Client: The target is a VRR-NUC domain-containing protein: MTKRVSIPTENQEQRALVKWLSLHPTLKDFFYKNNNEGKRTEAQTWNLKLMGLRPGVSDLFIPYPSKSGKYAGLWLEVKRAMNYPPSAKKSDSWVLQEIWIERMKTVGFDGHFCYGWIDGKEIIERYLLS

The starting minibinder is: NPVELVRFMRDIDVDDDGNMSEKDEKKMRKLVRKNKPAVEIMVEKMGDDGQGDQLRRVMKAVRRAFKKVKAE

Predicted starting complex, target first:
């Protein structure tokens, strides 16, 4: 029986990016990962979705201003390091994540999907200089 | 654009309970009032256990100020 090495999962990529952030001399103190700890039960989340509230919240938020001050913070949605087919980008979750990012841009934040943690790191580095 | 608020959050002298000087508390409330939509998002989507001491401390202050602003 042979073992096949798969492309890292979204969770594996998010954990790698968080590890890098946790070692960053500045940003180690200025990020949030999106999780359910101490926030809402799944029932409360389901009920909020029925009321049209905010599904699609990005995986990571960096409330640290870009160098020029053009942006007050950065939202990141972490995907696997692969090329996704167009059908994947039409899924409800993907569309809601795009809508979240576009909404954040209207209130003074930047936002991006990243494809793997290395892509995420490069996006963050460019963001900080923007 | 809430850049002024986020810069203030980064730089403010705040203790473990989210306490700050009276002068800074007045400025925090003003900035929160000016940026209600962004603050509502941050308060709802960021937990009390943010990464790093400064962010964790200052978010206590932001939540407190937002509660007072909402009560106005």
């Amino acid at each position: 029986m042979t073992k096949r090495v798969s492309i890292p999962t979204e969770n594996q990529e998010q954990r790698a990016l968080v590890k890098w952030l946790s070692l960053h001399p500045t940003l180690k103190d200025f990020f949030y990962k999106n999780n359910n700890e101490g926030k809402r039960t799944e029932a409360q989340t389901w009920n909020l979705k029925l009321m049209g509230l905010r599904p699609g919240v990005s995986d990571l938020f960096i409330p640290y201003p870009s160098k020029s001050g053009k942006y007050a913070g950065l939202w990141l949605e972490v995907k696997r390091a692969m090329n996704y087919p167009p059908s994947a980008k039409k899924s409800d979750s993907w569309v809601l994540q795009e809508i979240w990012i576009e909404r954040m841009k209207t209130v003074g934040f930047d936002g991006h999907f990243c494809y793997g943690w290395i892509d995420g790191k490069e996006i963050i580095e460019r963001y900080l200089l923007s | 654009n809430p850049v002024e608020l986020v810069r203030f959050m980064r730089d403010i002298d705040v203790d473990d309970d989210g306490n700050m000087s009276e002068k800074d508390e007045k400025k925090m409330r003003k900035l929160v009032r000016k940026n209600k939509p962004a603050v509502e998002i941050m308060v709802e989507k960021m937990g009390d256990d943010g990464q790093g001491d400064q962010l964790r401390r200052v978010m206590k202050a932001v939540r407190r100020a937002f509660k007072k602003v909402k009560a106005e």

Consultant: Every structure and binding verdict here comes from computation rather than experiment.

Client: The first candidate is P2E+K45L+R63K. Binder P2 touches target A72, G108 and F109, K45 touches target V57 and W100, and R63 has no steady partner.

Consultant: Predicted binding is reduced. The complex cannot be modelled reliably, so the cause is unclear.

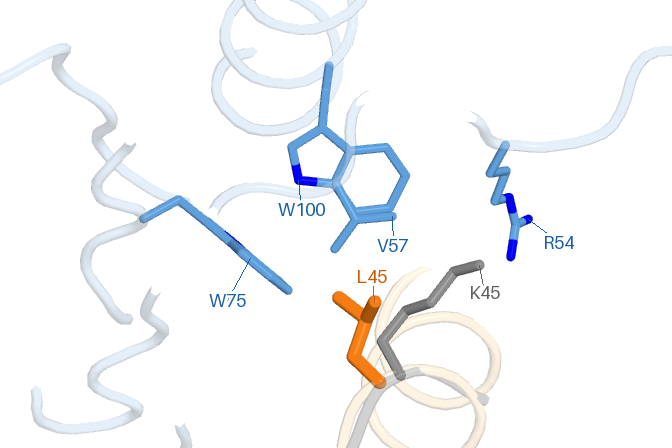
K45L is overlaid on the baseline pose near target V57 and W100, with old side chains gray, new ones orange and target residues blue. Each close-up shows one of several predicted models, with close polar atoms joined by dashes; the discussion ignores those that don't recur across predictions.

Client: What about Q51N+L55N? Binder Q51 shares a backbone hydrogen bond with target F31, while L55 sits against target F30, F31, Y32 and P63.

Consultant: This is expected to hurt, and the pose becomes uncertain. Polar asparagine at 55 probably suits that aromatic patch poorly.

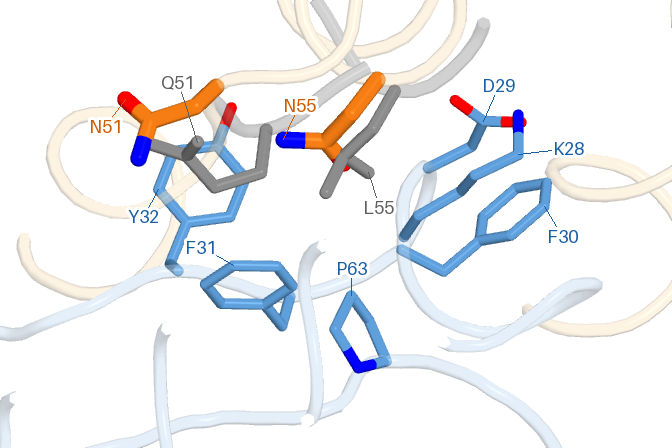
Q51N+L55N is overlaid near target F30, F31 and Y32.

Client: And E44V+M46L? Binder E44 has no steady contact, and loop residue M46 meets target Y32 and F61.

Consultant: Predicted binding is improved, making this the baseline. L46 adds target W75, perhaps filling the aromatic site better, while V44 finds no steady partner. Binder Q51 shifts from target F31 to Y32.

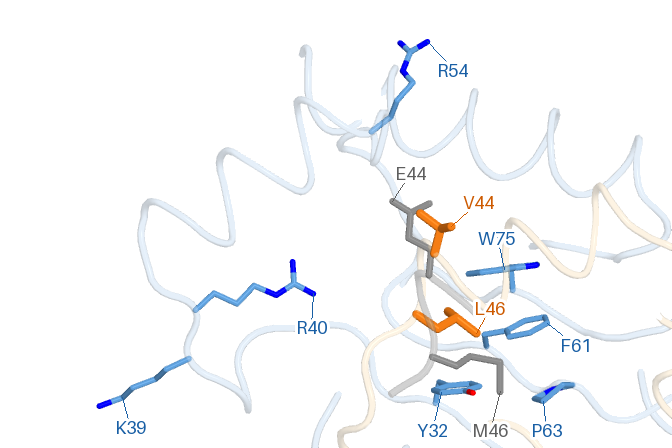
E44V+M46L is shown with target Y32, F61 and W75.

Client: Next is P2M+K45N. Binder P2 now contacts target A72 and F109, and K45 contacts target W100.

Consultant: It is expected to be a weaker binder. Both positions keep their partners, but binder I41 loses target W75 and N1 loses its hydrogen bond to target K70. Asparagine may offer the tryptophan too little nonpolar surface.

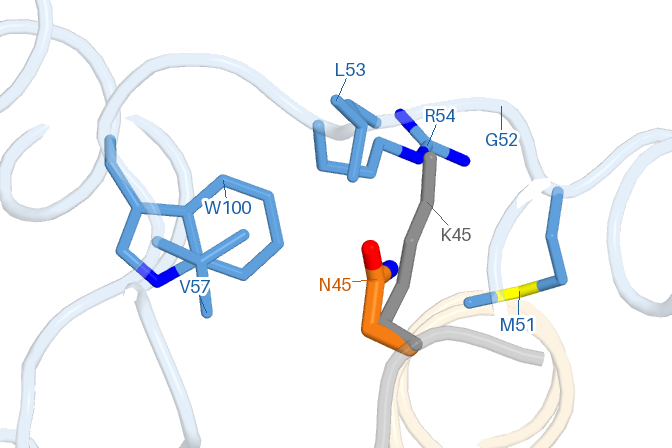
K45N appears beside target V57 and W100.

Client: How about R10H+L46I? Binder R10, in helix 1, lies against target F30 and Y64, and L46 against target Y32, F61 and W75.

Consultant: The pair is predicted to be harmful. H10 keeps both partners, but I46 misses target W75, possibly because isoleucine branches closer to the backbone.

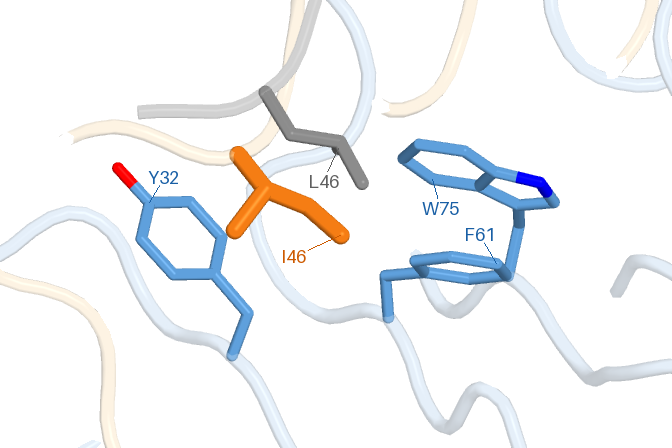
L46I faces target Y32, F61 and W75.

Client: What of I41V+M59L? Binder I41, in helix 3, contacts target W75, W100 and M104, while M59 grazes target Y32.

Consultant: Predicted binding is sharply reduced, with no dependable pose. Valine, one carbon smaller, may underfill that hydrophobic site.

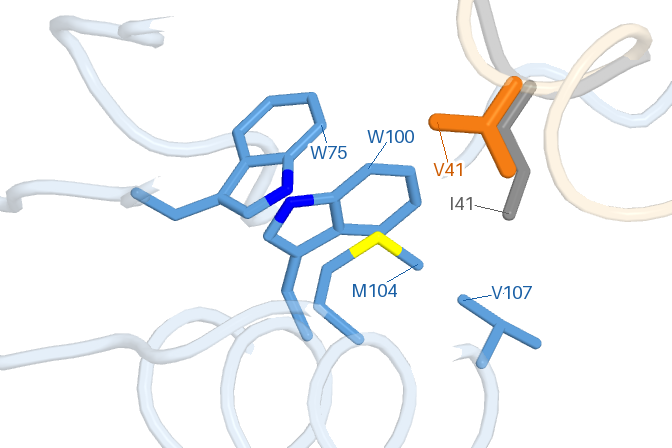
I41V is overlaid near target W75, W100 and M104.

Client: And R10P+L46M? Binder R10 touches target F30 and Y64, and L46 touches target Y32, F61 and W75.

Consultant: Expect this to hurt badly; the model cannot place the binder with confidence. Methionine at 46 works in the starting model, so proline disrupting helix 1 is the likelier cause.

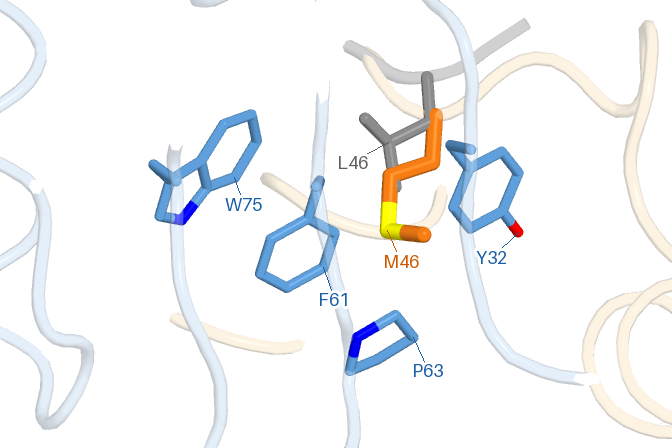
L46M is overlaid near target Y32, F61 and W75.

Client: Consider Q51I+Q54L+L55M. Binder Q51 hydrogen-bonds to target Y32, Q54 touches target F30, and L55 covers target F30, F31, Y32 and P63.

Consultant: A weaker binder is expected. I51 still meets target Y32 but gives up the hydrogen bond, and M55 loses target F31. Those losses may outweigh L54's added contact with target D29.

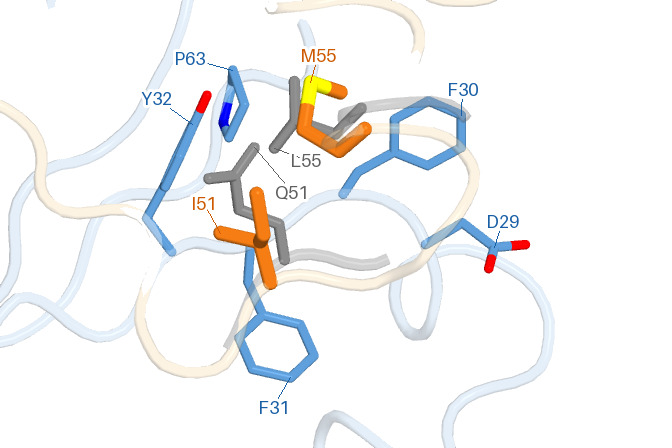
Q51I and L55M appear with target F30, F31 and Y32.

Client: What about K45L+L55A? Binder K45 rests on target W100, and L55 on that same patch around target F30.

Consultant: This is predicted to be very harmful, leaving no trustworthy pose. Alanine probably covers too little of the patch, though leucine at 45 may also contribute.

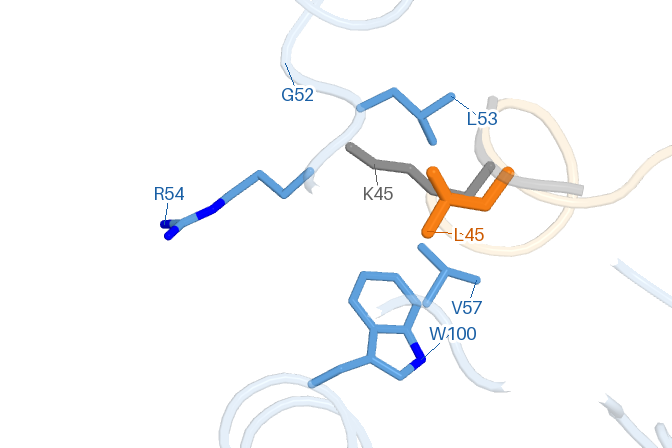
K45L is overlaid near target V57 and W100.

Client: Then R7M+K45M? Binder R7 touches target P65, and K45 touches target W100.

Consultant: Predicted binding is essentially unchanged, so the baseline stays. M7 keeps its partner and M45 adds target L48 and V57, but binder L46 loses target W75, perhaps offsetting the gain.

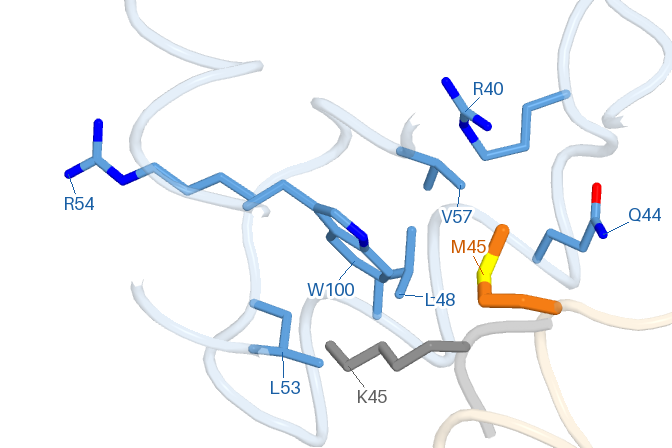
K45M is shown with target L48, V57 and W100.

Client: And P2R+V3L+K45R? Binder P2 meets target A72 and F109, V3 meets target G69, Y71 and A72, and K45 meets target W100.

Consultant: These are expected to hurt greatly, and the binding mode is unresolved. All three side chains grow, so crowding is plausible.

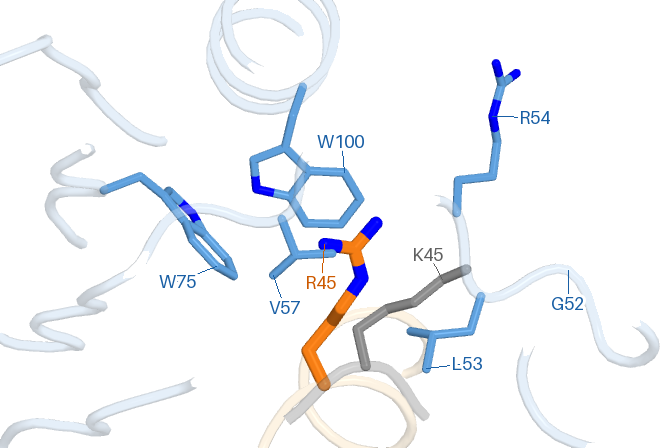
K45R is overlaid near target V57, W75 and W100.

Client: How about K45V+L46M? Binder K45 leans on target W100, and L46 on target Y32, F61 and W75.

Consultant: This is expected to be a much stronger binder and becomes the baseline. V45 contacts target V57, W75 and W100, with a backbone hydrogen bond to target Y32, while M46 retains target Y32 and F61. Compact, uncharged valine may seat helix 3 more snugly, although neither edit is tested alone.

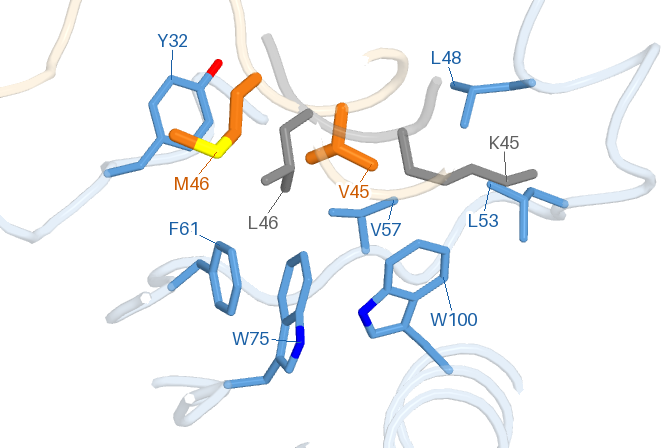
K45V+L46M is shown with target Y32, V57, F61, W75 and W100.

Client: Next is A38G+Q51M+D53N. Binder A38 touches target F109, Q51 touches target Y32, and D53 brushes target D29.

Consultant: Predicted binding falls steeply. M51 keeps target Y32, but G38 and N53 have no steady partners. Glycine removes the methyl group facing target F109 and may loosen helix 3.

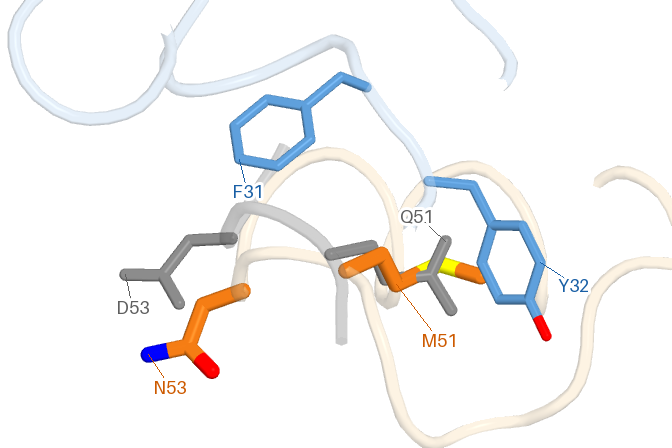
Q51M and D53N appear with target F31 and Y32.

Client: What of P2K+A38I+I41L? Binder P2 contacts target A72 and G108, A38 contacts target F109, and I41 contacts target M51, W75, W100, M104 and V107.

Consultant: The combination is predicted to be very harmful, and its placement is doubtful. Extra bulk at 38 or a different shape at 41 could spoil a close fit.

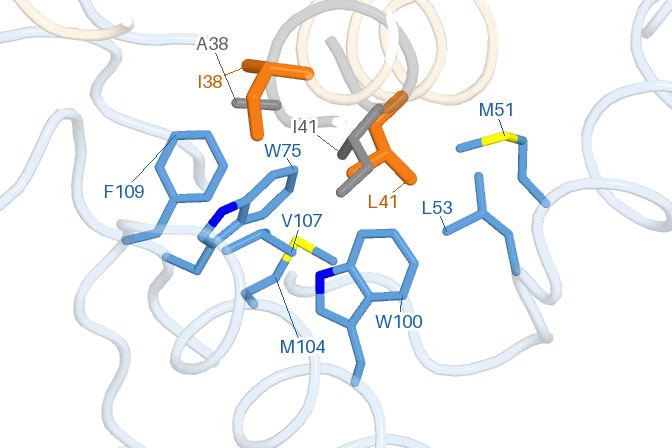
A38I and I41L are shown with target W75, W100 and F109.

Client: And R10L+P37F+L55F? Binder R10 meets target F30 and Y64, and P37 skims target V107. L55 touches target F30, F31 and P63 and shares a backbone hydrogen bond with target D29.

Consultant: A far weaker binder is expected, with no reliable complex. The new rings may be too bulky.

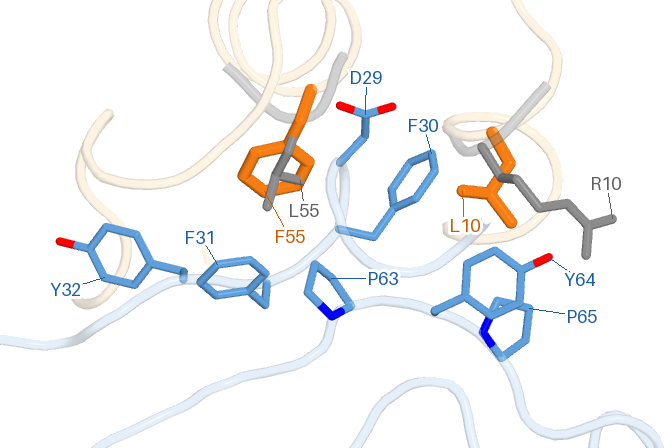
R10L and L55F appear with target F30, P63 and Y64.

Client: What about R10V+P37K+V44A? Binder R10 touches target F30 and Y64, P37 skims target V107, and V44 touches target N47, L48 and M51.

Consultant: These are expected to help, and all carry into the baseline. V10 keeps both aromatic partners, K37 contacts target V107 more fully, and A44 only grazes target Q44 and L48. Lysine's long carbon chain may supply the reach, but the credit cannot be divided.

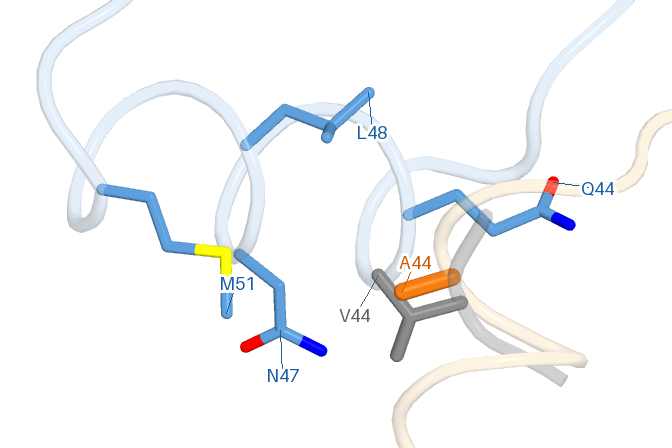
V44A is shown with target Q44, N47, L48 and M51.

Client: Then A44S+D49L? Binder A44 lightly touches target Q44 and L48, and loop residue D49 brushes target Y32.

Consultant: Predicted binding is greatly reduced, and the pose is uncertain. Such light contacts do not explain it; aspartate might help shape the binder's loop.

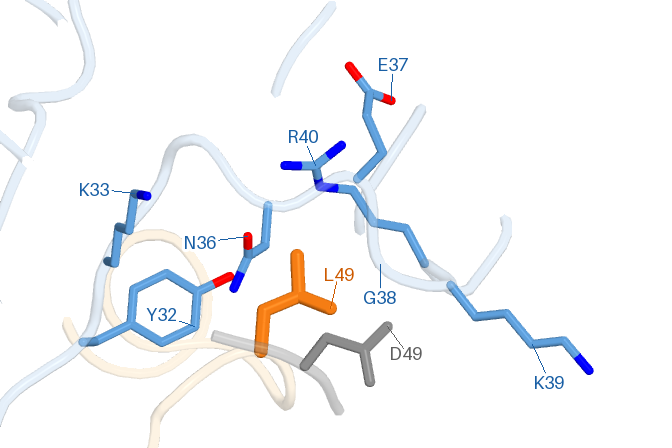
D49L is overlaid near target Y32 and K33.

Client: And R7Q+A38P+M46Q? Binder R7 meets target P65, A38 meets target F109, and M46 meets target Y32 and F61.

Consultant: This is expected to hurt severely, with no convincing pose. Proline could distort helix 3, and glutamine puts a polar group against aromatic rings.

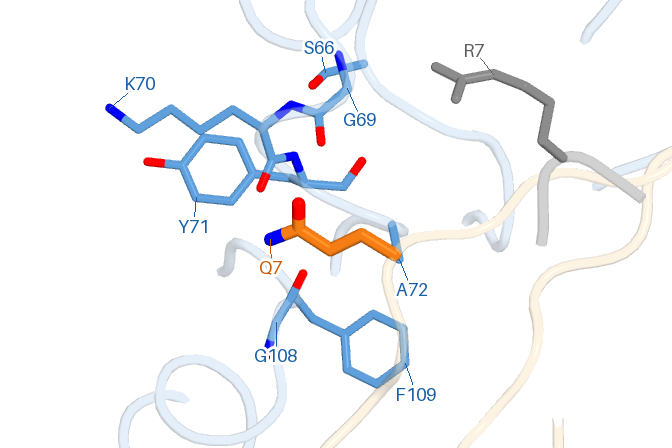
R7Q is overlaid near target S66, G69 and K70.

Client: Which design comes out best?

Consultant: The one carrying R10V+P37K+E44A+K45V relative to the start. It has a confidently modelled interface and much improved predicted binding: NPVELVRFMVDIDVDDDGNMSEKDEKKMRKLVRKNKKAVEIMVAVMGDDGQGDQLRRVMKAVRRAFKKVKAE

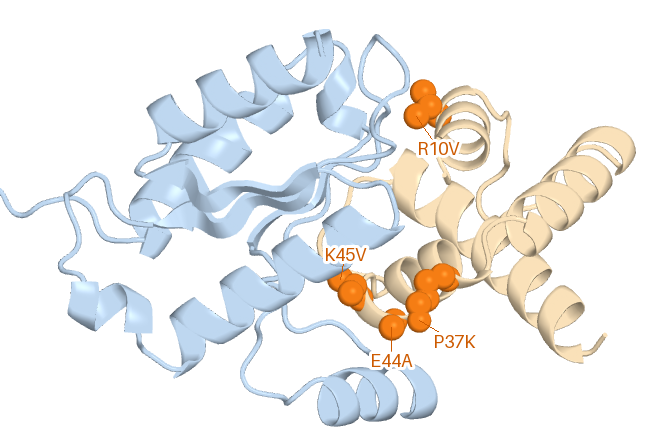
The final complex shows the target pale blue, the binder pale orange and the changed side chains as orange spheres.

Client: What does this target want from a binder?

Consultant: The predictions favor closely fitted hydrophobic side chains. In binder helix 3, that means isoleucine at 41 and valine at 45 against target W75 and W100, with small A38 on target F109 and M42 on target F61. Position 46 suits methionine or leucine beside target Y32 and F61.

Binder L55 covers target F30 and P63, while P2, V3, V6 and V10 line the target surface formed by F30, Y64 and A72. The binder's loop adds backbone hydrogen bonds, G47 to target Y32 and G50 to target K33.

The predictions disfavor candidates with new prolines in helices, glycine or bulk at 38, polar replacements at 45, 46 or 55, or reshaping at 41 or 55. Every candidate combines edits, so these individual preferences remain inferences.